# Nanobody mutations against a bacterial cupin protein

The target is a bacterial (S)-ureidoglycine aminohydrolase cupin domain-containing protein.

Target sequence: MSYDPSIRVIKASEHDALPWERIPAPEGDPRPPEDEVVAFRSGDGRFSFGLWRRDAETGPMNLPYHEIAVIIEGEVEVTEEDGTVHRIGPGDVLITPKGSRATWRALSPVKKFWAVYKEA

Starting nanobody, numbered sequentially along the chain: EVQLLESGGGEVQPGGSLRLSCAASGFTLSSYDMSWYRQAPGKQREWVSVIWSDDRTYYAESVKGRFTISRDNAKNTLYLQMSSLRAEDTAVYYCAKIEGRSGPEGYYYWGQGTLVTVKP

The predicted pose of the binder on its target:
Amino acid sequence: MSYDPSIRVIKASEHDALPWERIPAPEGDPRPPEDEVVAFRSGDGRFSFGLWRRDAETGPMNLPYHEIAVIIEGEVEVTEEDGTVHRIGPGDVLITPKGSRATWRALSPVKKFWAVYKEA
Amino acid sequence: EVQLLESGGGEVQPGGSLRLSCAASGFTLSSYDMSWYRQAPGKQREWVSVIWSDDRTYYAESVKGRFTISRDNAKNTLYLQMSSLRAEDTAVYYCAKIEGRSGPEGYYYWGQGTLVTVKP
């Protein structure tokens, strides 16, 4: 795939028309499906950026990379081990360093921008 | 291949206790984040508890202080000790193995479930 240095814009009105891909899950998984769009990936594969969406659900959160996310739609509570609760809504930034462990409780369907850095 | 077999469900009076077991085969249980979920009739499956691969434990607010997740690595078995049971705890309880990313982007494998009924 050739590198394209052209400036690109993803308009808020265009989100639904993006090439959303279903993240693979085992057959019969009862949790809401996840969709993502990978909008950018660095040449070494360590940095990437895109969008993600999923209906409301609650579960454990432990990401194997550093992530920054900006909530576009929806409300989420992120609860840390010590009981600290972060309420996160549209425009808020969630910073999830690798090794963080928390509970994700989506109070609504959620759409977010995400940017990920994977160490070597 | 991965198999998860729950047991220990049954009928119990309010205020009673039960211990659920999940026998794992096809993988080393201590190498993965493991979770319990439950599903009441007519409702979505909801998260109950997680034990991380580093043995830290997190709980849904509705079960904190009443339920304890644990594992016995020699027996390759996950447990959920339930106490102070209430009618609202009536559900089919499912064991889950989390592979790859934990949390909303994780890939889950599920057991068949075991029914817990708390009499009114």

All structures and outcomes here are computed rather than measured, so real binding may differ.

1. In the binder's CDR3 loop, G106 hydrogen-bonds through its backbone to target R31. How does G106Q compare with the parent sequence, meaning the best design so far?

Prediction: Predicted binding is far weaker, and the mutation is dropped. The mutant has no reliable placement on the target. Glycine may allow a loop shape or a close approach that glutamine cannot match.

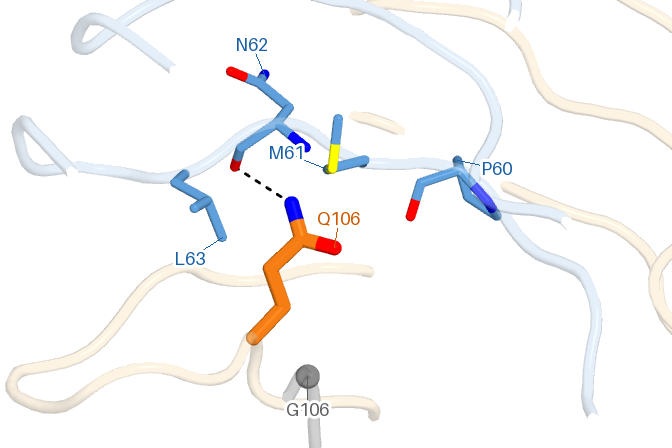
G106Q near target P60, M61, N62 and L63, with the old side chain gray, the new one orange and target residues blue. These views use one predicted model apiece and draw its polar contacts as dashes; the discussion ignores those that don't recur across predictions.

2. Binder S102, also in CDR3, rests against target M61 and N62 and shares a backbone-to-backbone hydrogen bond with the latter. What does S102F do?

Prediction: The modelled interface deteriorates sharply, so serine stays. No dependable complex emerges, perhaps because a rigid aromatic ring fits poorly where the two backbones meet.

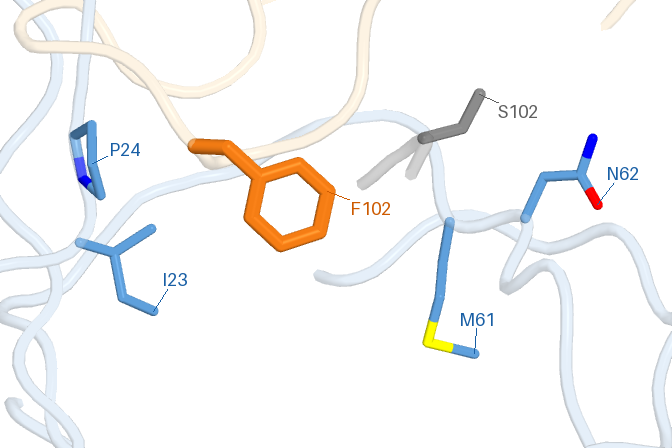
S102F overlaid on the parent pose, beside target I23, P24, M61 and N62.

3. In CDR2, binder Y58 lies against target E80, E81, R101 and A102, hydrogen-bonding to the backbones of target E81 and R101. What follows from Y58Q?

Prediction: Predicted binding is far stronger, and Y58Q enters the parent sequence. The glutamine hydrogen-bonds to the backbones of target T79 and E80 and touches target E81, A102 and T103. A slim, flexible amide probably suits these backbone groups better than the ring does. Among other adjustments, binder W52 reaches target A102, binder I98 meets target P60 and binder R101 forms a salt bridge with target E34, while binder S102 loses its backbone bond.

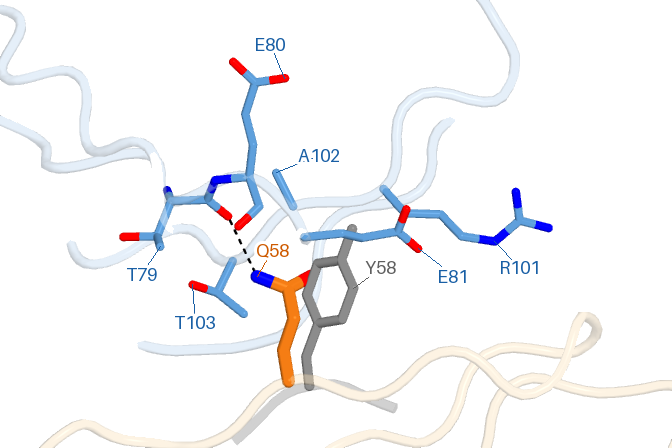
Y58Q among target T79, E80, E81, R101, A102 and T103.

4. Binder W52 in CDR2 covers target P60, M61, N62, E81, R101 and A102. Nearby, binder R56 forms a salt bridge with target E81, while binder Y108 in CDR3 leans on target R31. How does W52Y/R56V/Y108E fare?

Prediction: The mutant shows much weaker predicted binding and is set aside. Its position on the target is uncertain. Less aromatic surface and a missing salt bridge could both contribute, but their effects cannot be separated here.

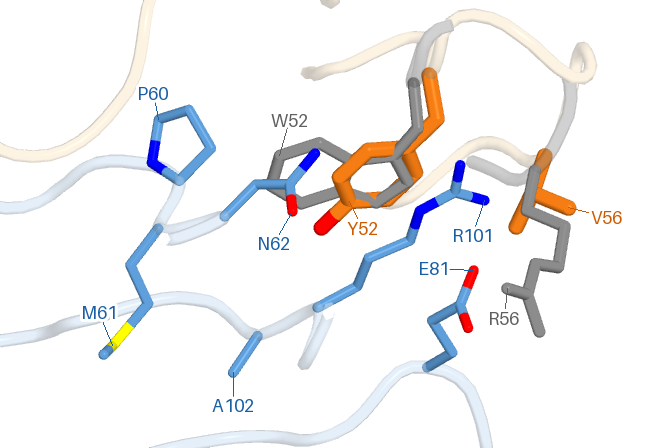
W52Y/R56V with target P60, M61, N62, E81, R101 and A102.

5. Binder D33 in CDR1 makes a hydrogen bond to target N62. What happens with D33K?

Prediction: The modelled interface deteriorates severely, and aspartate is retained. The mutant finds no convincing bound arrangement. Lysine is longer, oppositely charged and unable to accept a hydrogen bond with its charged side chain, so it probably cannot reproduce the pairing.

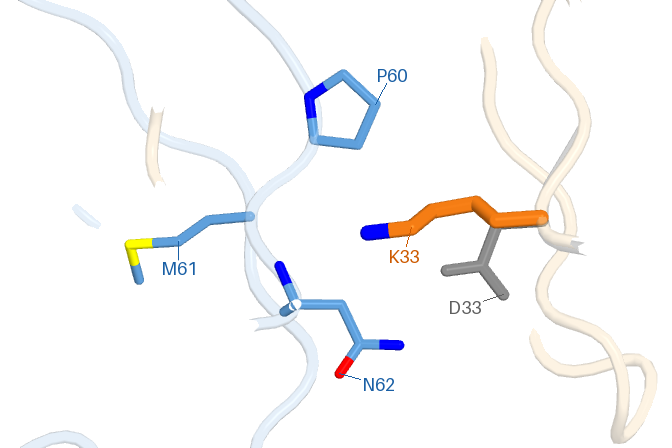
D33K overlaid on the parent pose, near target P60, M61 and N62.

6. Binder W52 spans target P60, M61 and N62 along with target E81, R101 and A102. What is the effect of W52D?

Prediction: Far weaker binding is predicted, leaving the parent sequence unchanged. The mutant cannot be placed with confidence. Although aspartate could in principle pair with target R101, it likely offers too little surface to replace tryptophan.

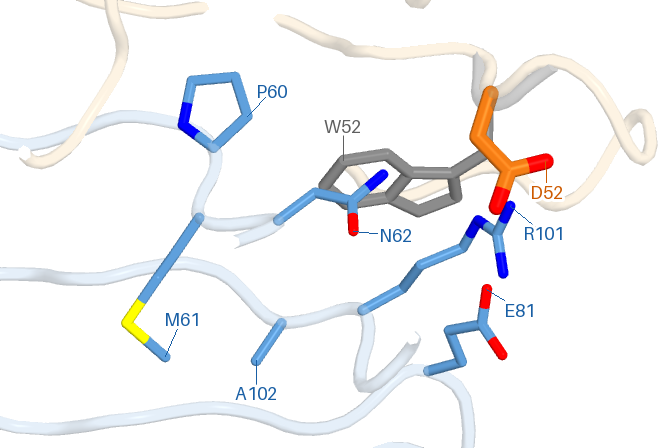
W52D overlaid on the parent pose, with target P60, M61, N62, E81, R101 and A102.

7. The binder's R101, in CDR3, forms a salt bridge with target E34 and both touches and hydrogen-bonds to target Y65. How does R101V compare?

Prediction: Predicted binding is weaker, so arginine stays. Valine settles against target N62 and gives up the earlier contacts. A short nonpolar side chain apparently cannot make up for arginine's reach and polar bonds.

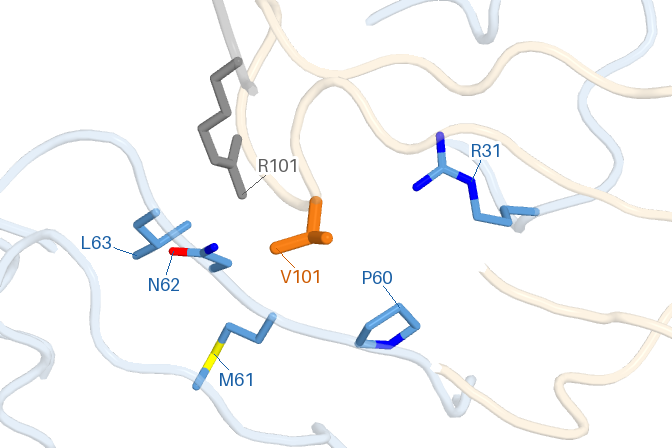
R101V with the parent overlaid on the mutant pose, near target R31, P60, M61, N62 and L63.

8. Binder D33 hydrogen-bonds to target N62. In CDR3, binder E105 has no consistent partner, and binder Y107 only grazes target P24 and P26. What does D33W/E105D/Y107F do?

Prediction: The modelled interface deteriorates greatly, and none of these mutations is kept. No trustworthy complex results. Replacing binder D33 is a plausible cause, given mutant 5, although the other two mutations may contribute.

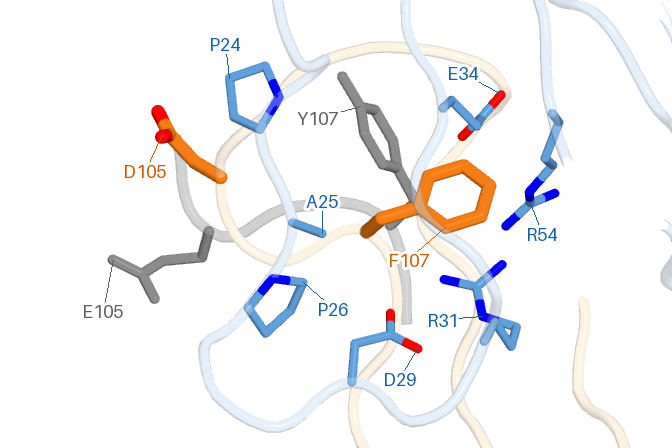
E105D/Y107F overlaid on the parent pose, near target P24, A25, P26, R31 and E34.

9. Binder W52 covers the patch around target P60 and R101, binder Q58 bonds to the backbones of target T79 and E80, and binder Y107 brushes target P24 and P26. What comes of W52Y/Q58Y/Y107Q?

Prediction: Predicted binding becomes much weaker, and the parent sequence stands. The mutant's docking is unresolved. It reverses the favorable mutation of mutant 3 while shrinking a neighboring ring, which may disrupt CDR2, but no single mutation can be blamed.

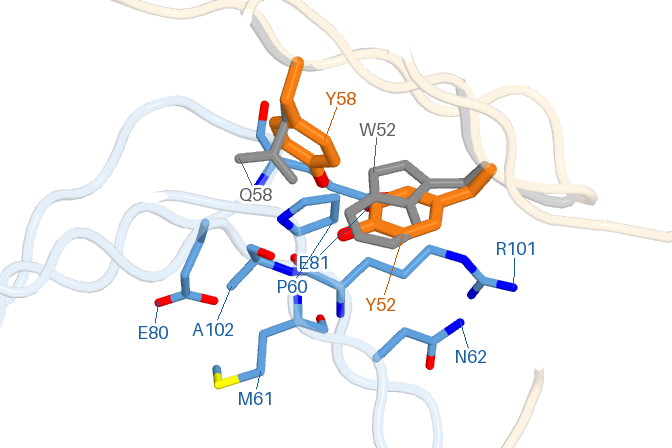
W52Y/Q58Y overlaid on the parent pose, near target P60, N62, E80, E81 and R101.

10. The contacts of binder W52 include target P60 and M61, acidic target E81 and basic target R101. How does W52K fare?

Prediction: The modelled interface deteriorates heavily, so tryptophan remains. No well-defined binding mode appears. Since both charges fare poorly here, the patch seems to need a broad, flat surface more than a charged partner.

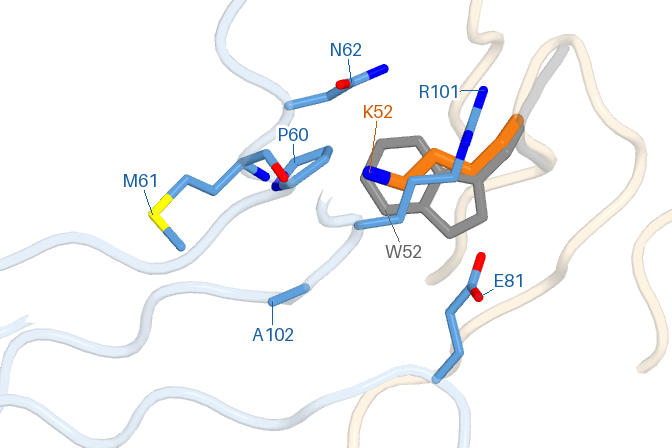
W52K overlaid on the parent pose, beside target P60, M61, N62, E81, R101 and A102.

11. Binder S53 in CDR2 lightly touches target R101, binder Y107 skims target P24 and P26, and binder Y108 rests on target R31. What is expected of S53R/Y107F/Y108L?

Prediction: Weaker binding is predicted, and the mutant is discarded. The binder shifts on the target. Its new arginine finds no lasting partner, the phenylalanine lies along target P24, A25 and P26, and the leucine still meets target R31. Binder W52 gains a hydrogen bond to target E81 but leaves target A102. These mixed changes do not clearly explain the decline.

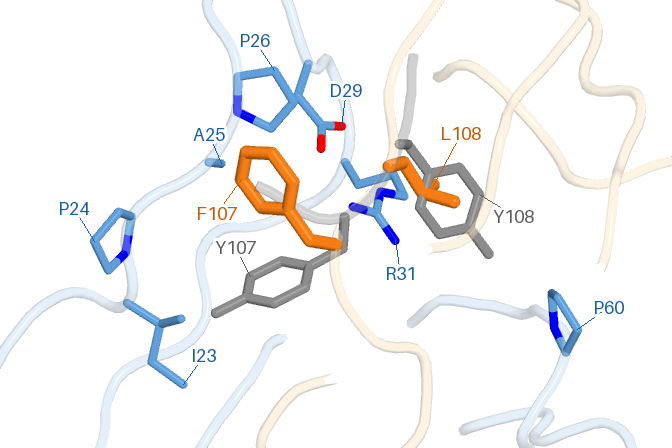
Y107F/Y108L near target P24, A25, P26 and R31.

12. Binder E105 in CDR3 makes no persistent contact with the target. What does E105S change?

Prediction: The modelled interface improves, and E105S joins Y58Q in the parent sequence. Serine hydrogen-bonds to target E34 and, through its backbone, to target R31. The backbones of binder G103 and G106 gain bonds to target Y65 and R31 respectively, though binder R101 loses its salt bridge. The glutamate sat near target E34 in the starting design, so a small neutral donor may replace repulsion with a useful bond.

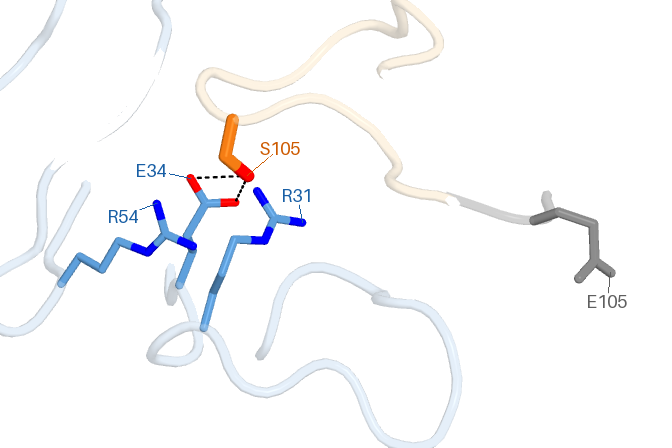
E105S with the parent overlaid on the mutant pose, beside target R31, E34 and R54.

13. Binder W52 now hydrogen-bonds to target E81 while covering it and target P60, M61, N62, R101 and A102. What does W52Y do alone?

Prediction: With tyrosine, predicted binding is weaker, and the mutation is not kept. Of those partners only target R101 remains, and binder S53 loses a hydrogen bond to that residue. An aromatic ring alone seems insufficient, as spanning this patch probably takes tryptophan's larger double ring.

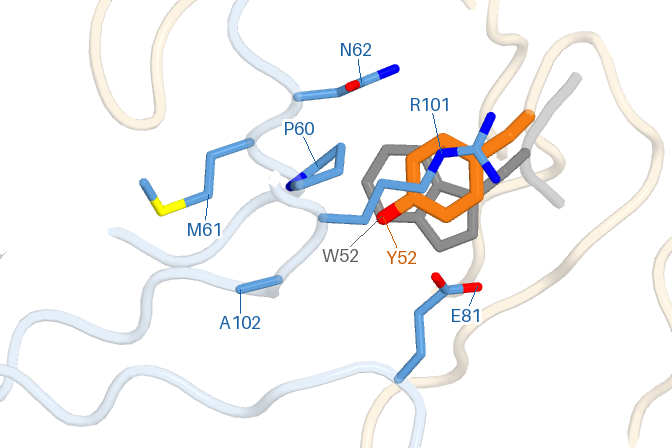
W52Y among target P60, M61, N62, E81, R101 and A102.

14. Binder I98 in CDR3 sits against target P60. How does I98Y compare?

Prediction: The modelled interface deteriorates sharply, so isoleucine stays. Tyrosine makes only glancing contact with target P60. Binder G103 loses its bond to target Y65 and binder P104 leaves target W52, although binder R101 gains a salt bridge with target E36. The larger ring may rearrange CDR3 at a cost the new contacts cannot repay.

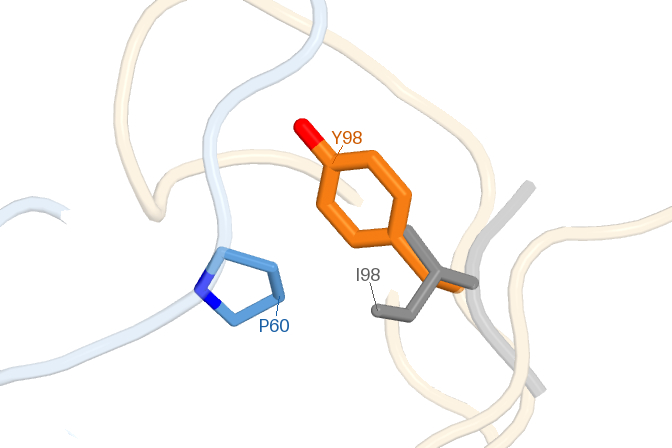
I98Y beside target P60.

15. Binder S105 hydrogen-bonds to target R31 and E34, binder Y107 lies on target A25 and P26, and binder Y108 contacts target R31. What follows from S105Y/Y107L/Y108Q?

Prediction: Predicted binding is far weaker, and the parent sequence is retained. The binder moves, and neither its new tyrosine nor its new glutamine holds a target contact, while the leucine keeps only target P26. Losing several contacts around target R31 together is a likely cause, though each mutation's share is unknown.

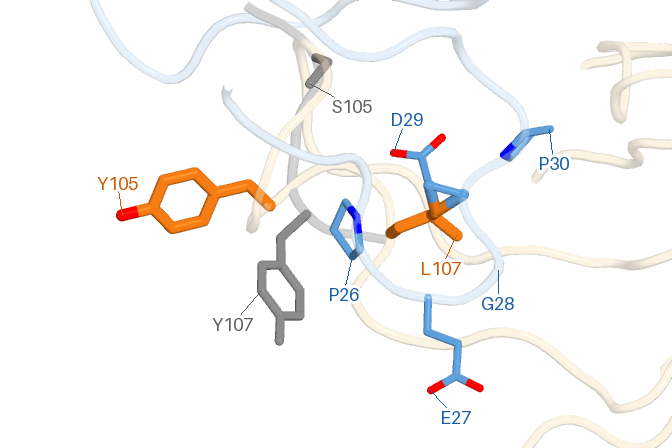
S105Y/Y107L with the parent overlaid on the mutant pose, along target P26, E27, G28, D29 and P30.

16. Binder R56 forms a salt bridge with target E81 but lies near the like-charged target R101. In CDR3, binder G100 has no regular partner, and binder S102 grazes target Y65 and K118. How does R56G/G100P/S102R fare?

Prediction: Stronger binding is predicted, and all three mutations enter the parent sequence. The proline rests against target P64, while the glycine just brushes target E81 and the new arginine target K118. Binder R101 regains its salt bridge with target E34 and bonds to the backbone of target P24, while binder Q58 loses its bond to target E80. Proline may steady CDR3, and removing binder R56 may ease repulsion, but neither effect is isolated.

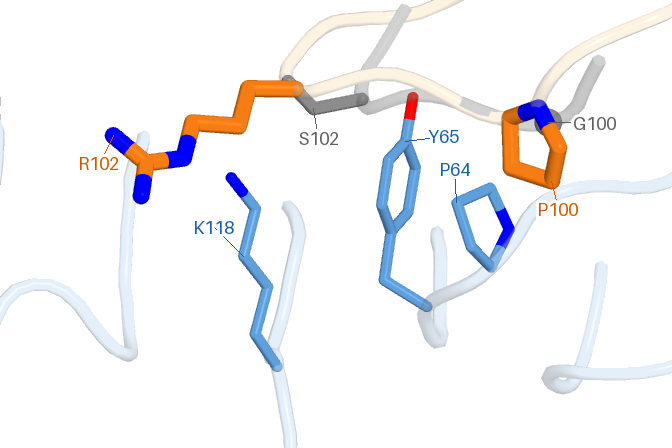
G100P/S102R near target P64, Y65 and K118.

17. Binder Y108 lies against the positively charged target R31. What is the effect of Y108E alone?

Prediction: The modelled interface deteriorates greatly, so tyrosine is kept. Glutamate does form a salt bridge with target R31, but binder S105 loses its hydrogen bond to target E34. The charge pair probably cannot offset that loss, the missing ring surface and the cost of stripping water from glutamate.

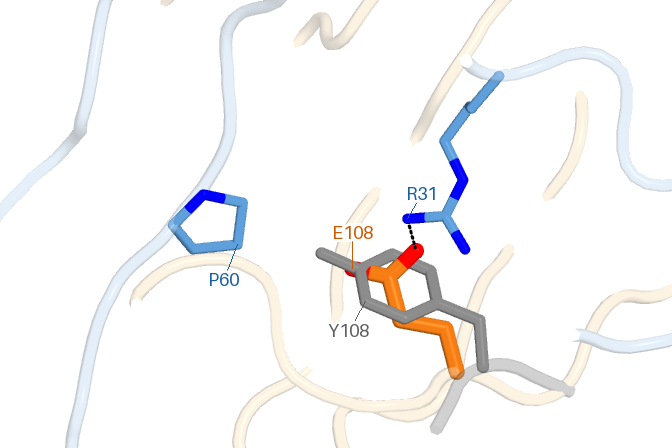
Y108E with target R31 and P60.

The best design overall is mutant 16, which carries R56G/Y58Q/G100P/S102R/E105S and has far stronger predicted binding than the start.

Final sequence: EVQLLESGGGEVQPGGSLRLSCAASGFTLSSYDMSWYRQAPGKQREWVSVIWSDDGTQYAESVKGRFTISRDNAKNTLYLQMSSLRAEDTAVYYCAKIEPRRGPSGYYYWGQGTLVTVKP

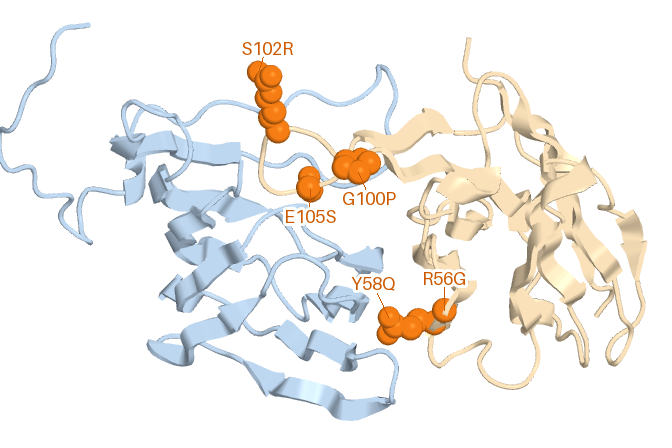
The whole final complex, with the target pale blue, the binder pale orange and side chains that differ from the start as orange spheres.

Against this target, the predictions favor a binder that covers the surface around target P60 with well-fitted hydrophobic side chains: tryptophan at binder position 52 and isoleucine at 98, supported by the untested W47 and V50. Beside them, they favor compact polar groups, with binder D33 bonding to target N62, binder Q58 to the backbone of target T79 and binder S105 to target E34. In CDR3 they also favor arginine at 101 to reach target E34, glycine at 106 and tyrosine at 108 against target R31. Binder Y107 and the framework residues Y37, R45 and W110 add contacts along the same target loop. Binder G56, P100 and R102 are supported only as a set.

The predictions argue against smaller or charged residues at binder position 52, lysine at 33, valine at 101, aromatic rings at 98 or 102 and glutamine at 106. They also disfavor trading the ring at 108 for an acid, even when a salt bridge results.